User: A lone arginine stands among the mostly nonpolar residues of this site on ThiS, a thiamine biosynthesis protein from Aquabacterium. How does a minibinder meet it?

Target: MPASAGGRHPFTRQDHVMSHSDELTIHTDRGPLTLRAGSTLADAVDLVLAGTDRDPASVATAVNGGFVPRDARARHVLADGDAVLCFSPITGG

Starting binder: QLNKLKIAGFSEVAFYSNGNPILGTRFRIKDMTVDVYLLKKKDGSVELAVELDRPGKPIVSYYQKTIPEKEAKKTLEKIIEKLKQ

Predicted complex (target, then binder):
């Protein structure tokens, strides 16, 4: 069989991790939330607040028991199974 | 409740992450809103975090450090004193 334009060789891994668009699941107080692999905490907050009039800046977040400041959310990449808590500070006036 | 946070150290509130108590409070200094968070760790240390929100500016992390619990009140008082200047 000649090597046609579809040129396949048994040693070539053409399926070598070409797609990493696996989903991940995070766990919130409102239950599990499914996100694309590579999603950030900022993405998760946007999804949690979608359809509401609440501003992402109005909530605080913690991941796996550690505080994640608002200015770090966009670079905080989530992992499957992460525990994400959204909460608000107690207002004192 | 918030006076207890400022005066007597931190009272636990019903915010939990992975079973660790979280305490948060918000107050104002001059033209900015100051958010303070205390996350108690299983080893007895606490993560103290402070964020600042000024009108027309991005919210910034001013302080975030894990410290011994007994140091938390003193550390927060120093931070607030600096912010009032």
């Amino acid at each position: 069989m000649p090597a046609s334009a579809g040129g396949r060789h048994p040693f070539t891994r053409q399926d070598h991790v070409m797609s990493h668009s696996d989903e991940l699941t995070i766990h919130t107080d409102r239950g599990p939330l499914t996100l694309r692999a590579g999603s950030t905490l900022a993405d998760a907050v946007d999804l949690v607040l979608a359809g509401t009039d609440r501003d992402p800046a109005s909530v605080a977040t913690a991941v796996n028991g550690g505080f994640v400041p608002r200015d770090a959310r966009a670079r905080h990449v989530l992992a499957d199974g992460d525990a994400v808590l959204c909460f608000s500070p107690i207002t004192g006036g | 409740q918030l006076n207890k946070l400022k005066i007597a150290g931190f009272s636990e509130v019903a915010f939990y992450s992975n079973g660790n108590p979280i305490l948060g409070t918000r107050f104002r200094i001059k033209d900015m809103t100051v958010d303070v968070y205390l996350l108690k760790k299983k080893d007895g240390s606490v993560e103290l975090a402070v964020e600042l929100d000024r009108p027309g500016k991005p919210i910034v992390s001013y302080y975030q450090k894990t410290i011994p619990e007994k140091e938390a009140k003193k550390t927060l008082e120093k931070i607030i004193e600096k912010l009032k200047q």

Advisor: The binder lays a beta sheet across the site. Its Asp35 and Glu51 form salt bridges with that arginine, target Arg70, while its Tyr37 rests against target Ala60, Phe67, Phe87 and Pro89. Every structure and change in binding described here is computed, and none is measured. Each design is made from, and compared with, the best so far, called the reference.

User: Binder Glu51, on strand 4, also hydrogen-bonds to the backbone of target Arg70 and lies against Phe67, Pro69 and Arg70. Suppose p.Glu51Ala were introduced. What would happen to binding?

Advisor: It would probably weaken greatly, so the starting binder remains the reference. No reliable complex emerges, presumably because a methyl group supplies neither the charge nor the reach of glutamate.

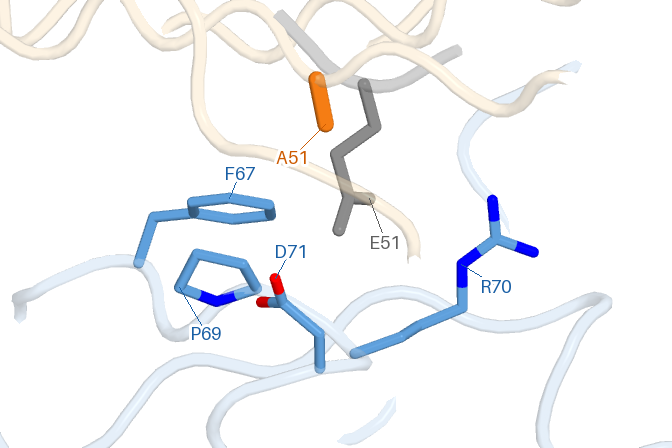
Binder p.Glu51Ala near target Phe67, Pro69 and Arg70, with the old side chain gray, the new one orange and target residues blue. In every panel, a dashed line is a polar contact in that particular model; the discussion ignores those that don't recur across predictions.

User: Binder Phe15, on strand 1, leans on target Ile90. Briefly: p.Phe15Ile and binding?

Advisor: Predicted to improve it, and this becomes the reference. Ile15 only grazes target Leu85, but binder Val13 gains contact with Pro89. A beta-branched side chain may suit the strand better.

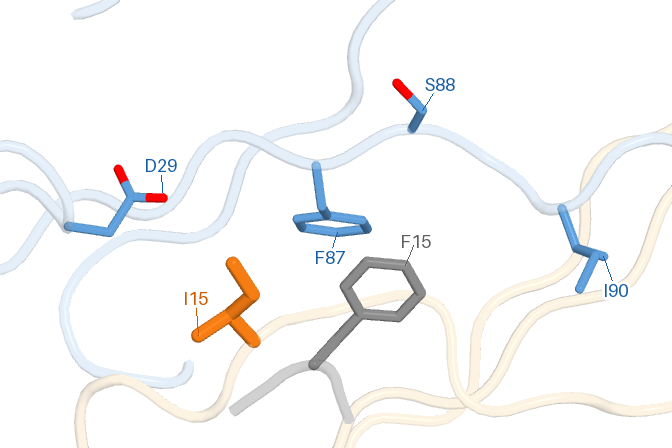
Binder p.Phe15Ile near target Phe87, Ser88 and Ile90.

User: Binder Asp35, on strand 3, pairs with target Arg70, and Val60, on strand 5, brushes target Asp71. Would p.Asp35Glu with p.Val60Thr make the binder better?

Advisor: Probably, yes, and both are carried forward. Glu35 keeps the salt bridge and reaches target Pro89, while Thr60 still brushes Asp71. Binder Val13 leaves Pro89, and Arg26 no longer sits near the like-charged Arg70. The longer acid may fit better, though either substitution could be responsible.

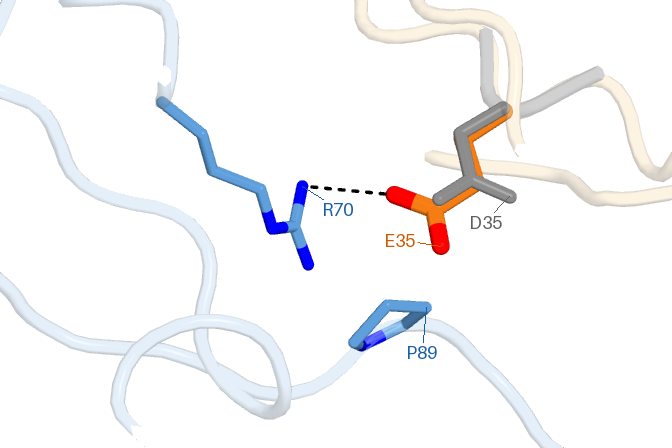
Binder p.Asp35Glu beside target Arg70 and Pro89.

User: Binder Arg26, on strand 2, now touches target Ile90. Glu47, on strand 4, lies against target Phe67 and hydrogen-bonds to its backbone. What would happen with p.Arg26Lys and p.Glu47Asp?

Advisor: Binding would likely weaken sharply, so neither is kept. Lys26 meets Pro89, and Asp47 just skims Gly65. Binder Tyr63 picks up Phe67, but Lys41 loses its hydrogen bond to the Gly65 backbone. Aspartate may be too short for this loop, though it is not tested alone.

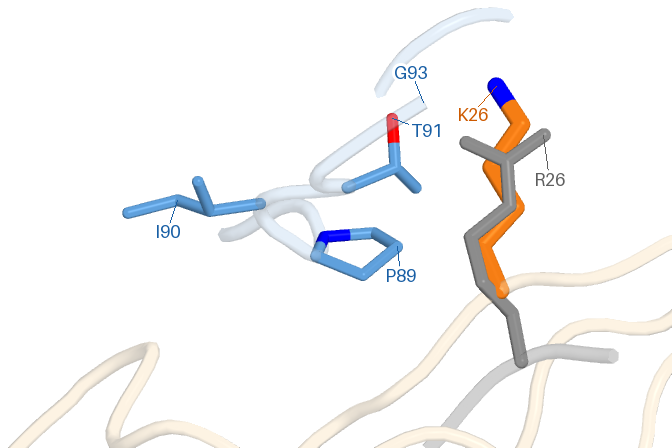
Binder p.Arg26Lys near target Pro89 and Ile90.

User: Binder Glu35 pairs with target Arg70 and touches Pro89. What does p.Glu35Trp do to binding?

Advisor: Impairs it, by the prediction, so the reference stands. Trp35 covers Pro89 and Ile90, but the salt bridge goes and binder Val13 loses Ile90. The added nonpolar contact apparently cannot repay those losses.

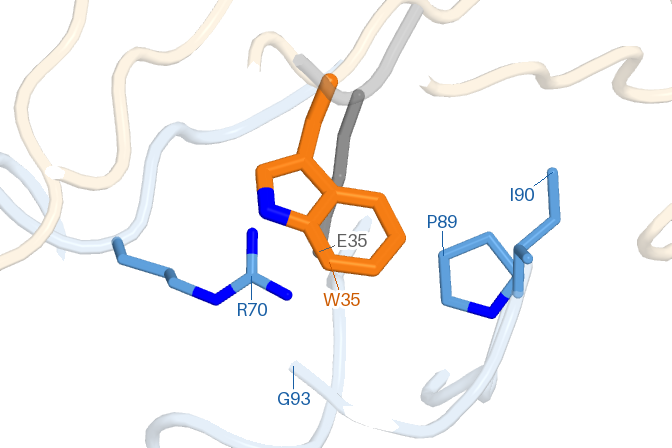
Binder p.Glu35Trp near target Arg70, Pro89 and Ile90.

User: Binder Ile22, on strand 2, rests on target Phe87, and Glu51 holds Arg70. Would p.Ile22Arg with p.Glu51Ile be an improvement?

Advisor: Probably not; it looks far worse and is dropped. The binder finds no dependable placement. Putting a charge against an aromatic patch and removing an acid from Arg70 could both contribute.

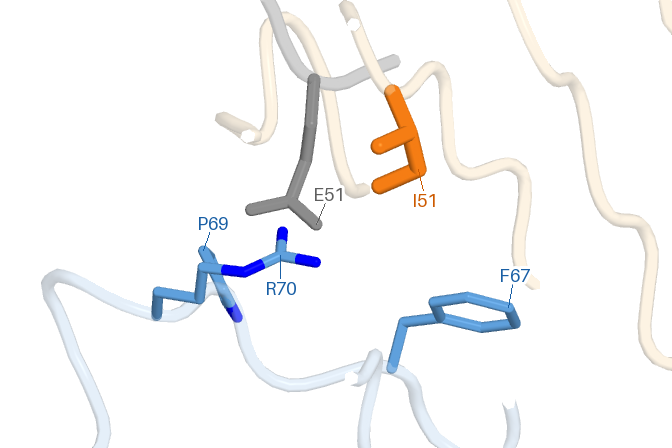
Binder p.Glu51Ile near target Phe67, Pro69 and Arg70.

User: Suppose binder Glu51, with its bonds to target Arg70, were changed alone by p.Glu51Arg. What would follow?

Advisor: Predicted binding would fall steeply, leaving the reference as it is. The modelled complex is too uncertain to read. A likely cause is that attraction to Arg70 becomes repulsion.

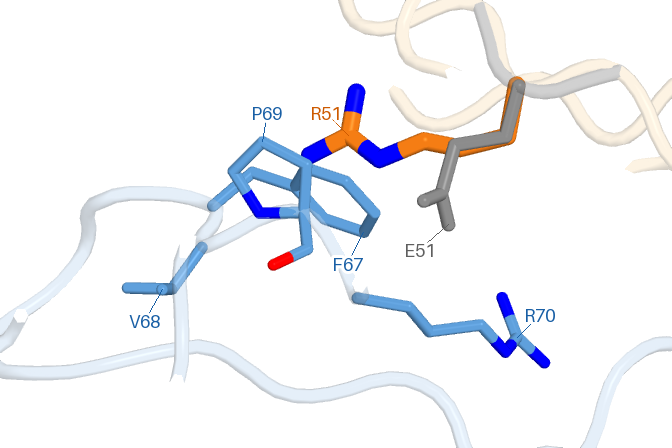
Binder p.Glu51Arg, laid onto the reference's pose, near target Phe67, Pro69 and Arg70.

User: Binder Tyr16, on strand 1, touches target Gly65 and Leu85 and hydrogen-bonds to the Gly65 backbone. Ala49, on strand 4, sits on target Phe67. Briefly: p.Tyr16Arg plus p.Ala49Met?

Advisor: No appreciable predicted effect, and neither is kept. Arg16 only grazes Gly65 and Leu85, while Met49 spans Phe67 and Pro69, and binder Glu51 loses Phe67. Gains and losses may cancel.

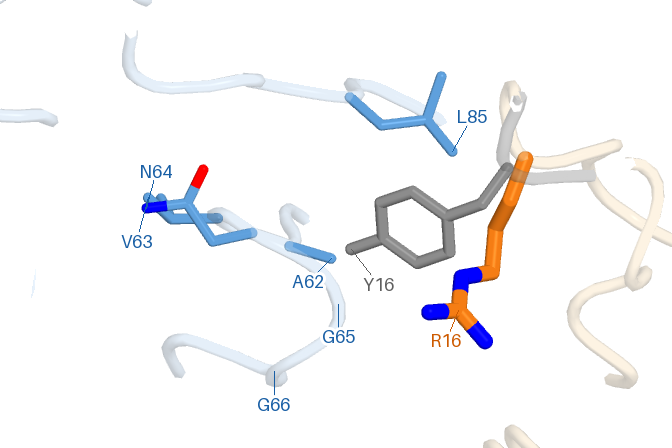
Binder p.Tyr16Arg near target Gly65, Gly66 and Leu85.

User: Binder Ala14, on strand 1, contacts target Phe87, and Glu35 pairs with Arg70. Would p.Ala14Leu with p.Glu35Lys help?

Advisor: Probably not; it looks much worse and is set aside. The binder shifts, Leu14 meets Ile90, and Lys35 keeps only Pro89. Binder Val13 loses Phe87 and Ile90, and Tyr16 gives up its Gly65 hydrogen bond while gaining Phe87. Extra bulk and the lost salt bridge are both plausible causes.

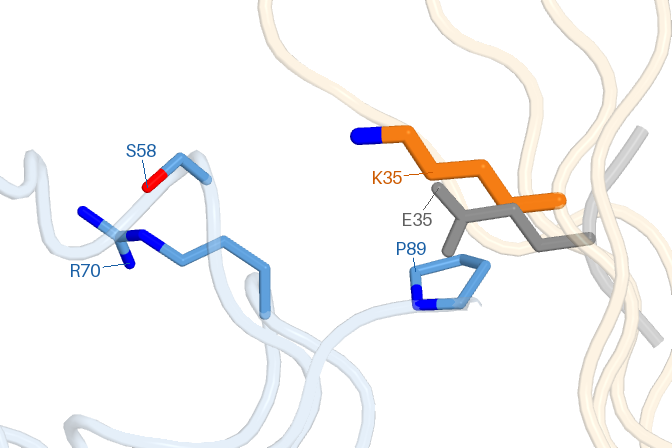
Binder p.Glu35Lys near target Ser58, Arg70 and Pro89.

User: Binder Val13, on strand 1, touches target Phe87 and Ile90, and Arg26 touches Ile90. Suppose p.Val13Phe and p.Arg26Leu were introduced. What then?

Advisor: Probably little change at all, so the reference stays. Phe13 lies on Pro89 and Ile90, and Leu26 on Pro89. This edge of the site seems to accept different nonpolar contacts without rewarding them.

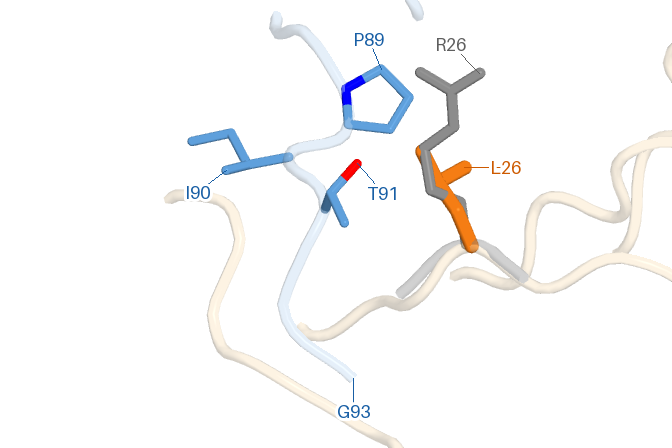
Binder p.Arg26Leu near target Pro89 and Ile90.

User: Binder Ser61, on strand 5, touches target Pro69 and makes a backbone hydrogen bond to Asp71, while Ala14 sits on Phe87. How does p.Ala14Phe with p.Ser61Gln affect binding?

Advisor: It is predicted to impair it severely, and neither is kept. Gln61 preserves the serine's contacts, but Phe14 meets Leu85 instead of Phe87. Binder Tyr16 loses Gly65, and Leu39 loses Gly66. Crowding at position 14 is a reasonable but unproven explanation.

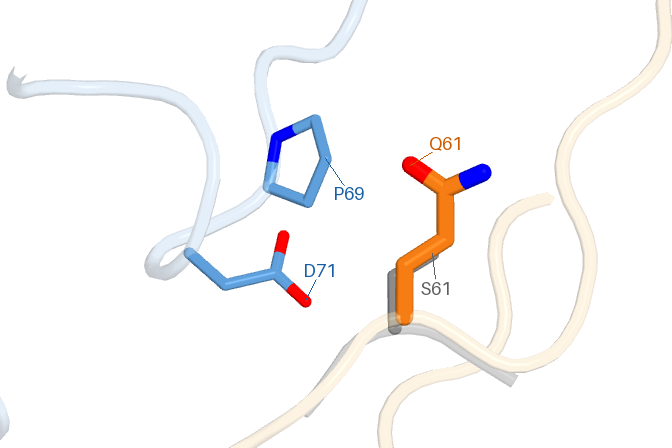
Binder p.Ser61Gln beside target Pro69 and Asp71.

User: Binder Arg26 touches target Ile90, and Glu51 engages Phe67, Pro69 and Arg70. Would p.Arg26Tyr with p.Glu51Gly make a better binder?

Advisor: Probably not; it looks far worse and is discarded. No trustworthy arrangement is found. Glycine removes the acid and may loosen the strand, while the tyrosine's share is unknown.

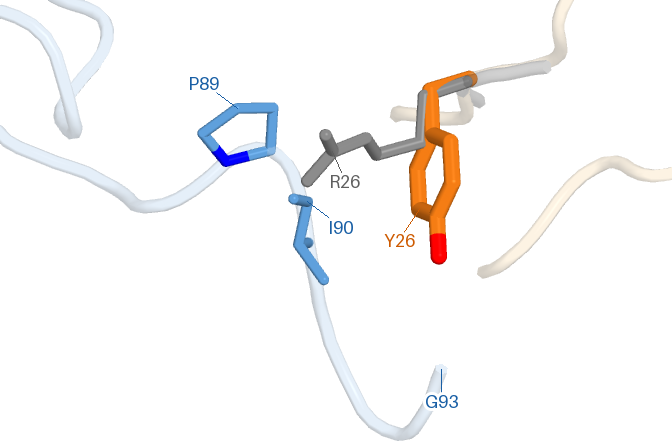
Binder p.Arg26Tyr near target Pro89 and Ile90.

User: Binder Tyr16 bonds to target Gly65 and touches Leu85. The binder's own Lys70, in helix 1, makes no lasting target contact. What would happen with p.Tyr16Thr and p.Lys70Ser?

Advisor: Binding would likely improve, and this becomes the reference. Thr16 scarcely reaches Gly65 and Leu85, and Ser70 stays clear of the target, so contacts do not explain the gain. The tyrosine's hydrogen bond appears dispensable.

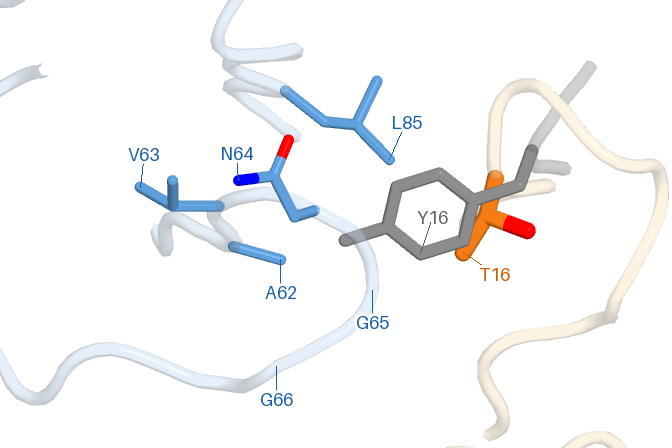
Binder p.Tyr16Thr near target Gly65, Gly66 and Leu85.

User: Binder Glu35 pairs with target Arg70, and Ala49 sits on Phe67. Briefly: p.Glu35Lys plus p.Ala49Leu?

Advisor: A large predicted loss, so neither is kept. Lys35 touches Pro89 without a salt bridge. Leu49 stays on Phe67, but binder Glu51 loses Phe67 and Pro69. The design may suffer from both the missing charge pair and crowding around Glu51.

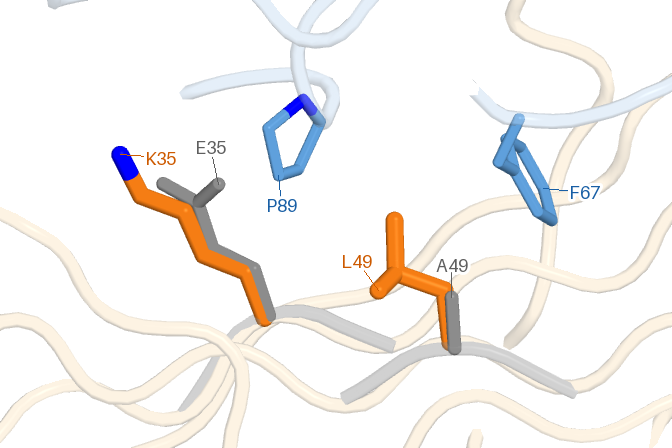
Binder p.Glu35Lys and p.Ala49Leu near target Phe67 and Pro89, with the old binder laid onto the new pose.

User: Binder Leu39, on strand 3, nestles against target Gly66 and Phe67. Would p.Leu39Tyr improve things?

Advisor: Probably not; it looks much worse, and leucine stays. Tyr39 touches Gly65 instead, and binder Lys41 loses its hydrogen bond to that residue's backbone. The ring seems too large to sit snugly against this loop.

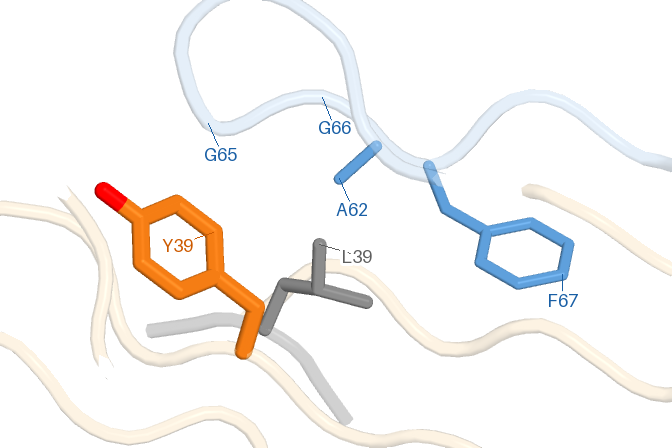
Binder p.Leu39Tyr near target Gly65, Gly66 and Phe67.

User: Suppose p.Glu51Val replaced the binder glutamate that touches target Phe67 and Pro69 and bonds to Arg70. What would happen?

Advisor: Binding would probably weaken, so glutamate stays. Val51 keeps only Phe67, while binder Ser61 loses its bond to Asp71 and Gln64 loses Pro69. A nonpolar side chain seems to replace only part of the glutamate's role. The contacts do not explain why valine costs less than alanine did in the starting binder.

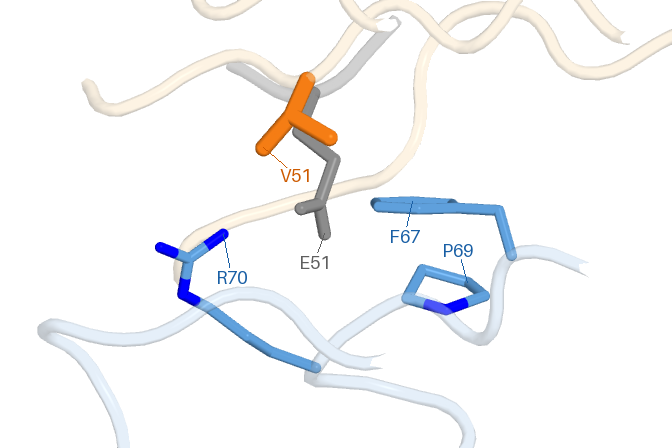
Binder p.Glu51Val near target Phe67, Pro69 and Arg70.

User: Binder Ile22 rests on target Phe87, and Thr60 brushes Asp71. What do p.Ile22Ala and p.Thr60Val do to binding?

Advisor: Impair it, in the prediction, and the reference holds. Ala22 makes no lasting contact, Val60 still brushes Asp71, and binder Thr16 settles against Gly65. Uncovering Phe87 is a likely cost, though undoing the earlier threonine substitution may matter too.

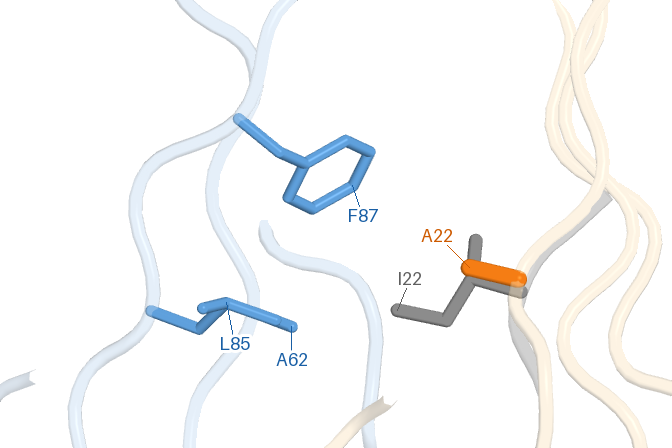
Binder p.Ile22Ala near target Ala62, Leu85 and Phe87.

User: Binder Glu35 and Glu51 both form salt bridges with target Arg70. Would p.Glu35Arg with p.Glu51Asp make the binder better?

Advisor: Probably not; it looks unchanged and is not adopted. Asp51 keeps the salt bridge but none of the glutamate's other contacts, and binder Ser61 loses Pro69 and Asp71. Arg35 sits near the like-charged Arg70, yet touches Pro89 and hydrogen-bonds to the backbone of target Ser58. That new bond and the remaining acid may compensate, so a positive charge at position 35 is not always costly.

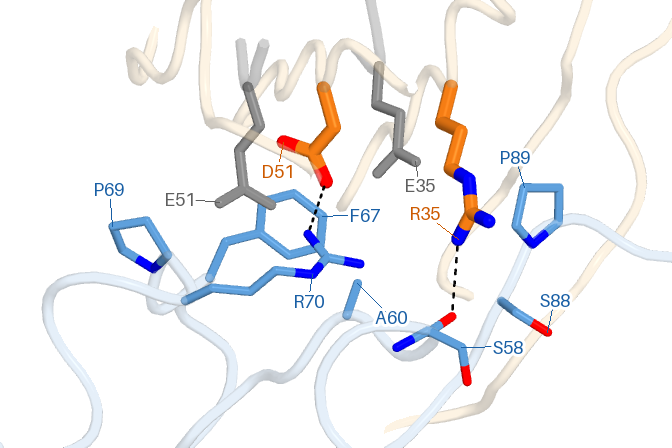
Binder p.Glu35Arg and p.Glu51Asp near target Ser58, Phe67, Arg70 and Pro89.

User: Binder Arg26 now only grazes target Ile90, while Glu51 holds Arg70. What would happen with p.Arg26Gln and p.Glu51Arg?

Advisor: Binding would likely weaken greatly, and neither is kept. There is no credible complex, as with p.Glu51Arg alone, so the reversed charge is probably enough to account for it.

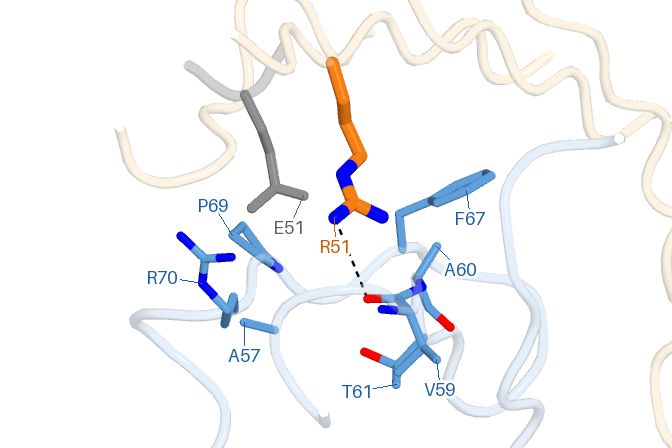
Binder p.Glu51Arg near target Phe67, Pro69 and Arg70.

User: Which design is best overall?

Advisor: The one carrying p.Phe15Ile, p.Tyr16Thr, p.Asp35Glu, p.Val60Thr and p.Lys70Ser. It is predicted to bind far better than the starting binder, with a confidently modelled interface.

Final binder: QLNKLKIAGFSEVAITSNGNPILGTRFRIKDMTVEVYLLKKKDGSVELAVELDRPGKPITSYYQKTIPESEAKKTLEKIIEKLKQ

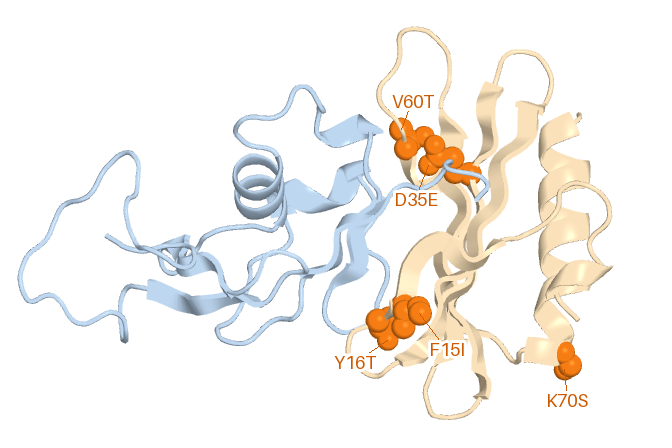
The whole final complex, with the target pale blue, the binder pale orange and side chains that differ from the start as orange spheres.

User: What does this target want from a binder?

Advisor: Above all, the predictions favor an acid at binder position 51, facing target Arg70. Glutamate also reaches the arginine's backbone, Phe67 and Pro69, and aspartate is tolerated in the one pairing tried. A second glutamate at 35 is favored, although arginine there holds level alongside Asp51.

Around target Phe67 and Phe87, they favor moderately sized nonpolar side chains, namely binder Leu39 and Ile22, with small alanines at 14 and 49, though Met49 is tolerated in one pairing. Of these, only Leu39 is tested alone. Binder Tyr37 spans both rings but is never varied. Binder Lys41, Glu47, Ser61 and Gln64 supply hydrogen bonds to the target backbone from Gly65 to Asp71, and the best design keeps them all. It also has beta-branched residues at 15 and 16, while positions 13 and 26 look more permissive.

The predictions argue against a nonacidic residue at 51, tyrosine at 39 and tryptophan at 35. Less certainly, since these come only in pairs, they disfavor lysine at 35, bulk at 14, and shortening Ile22 or Glu47.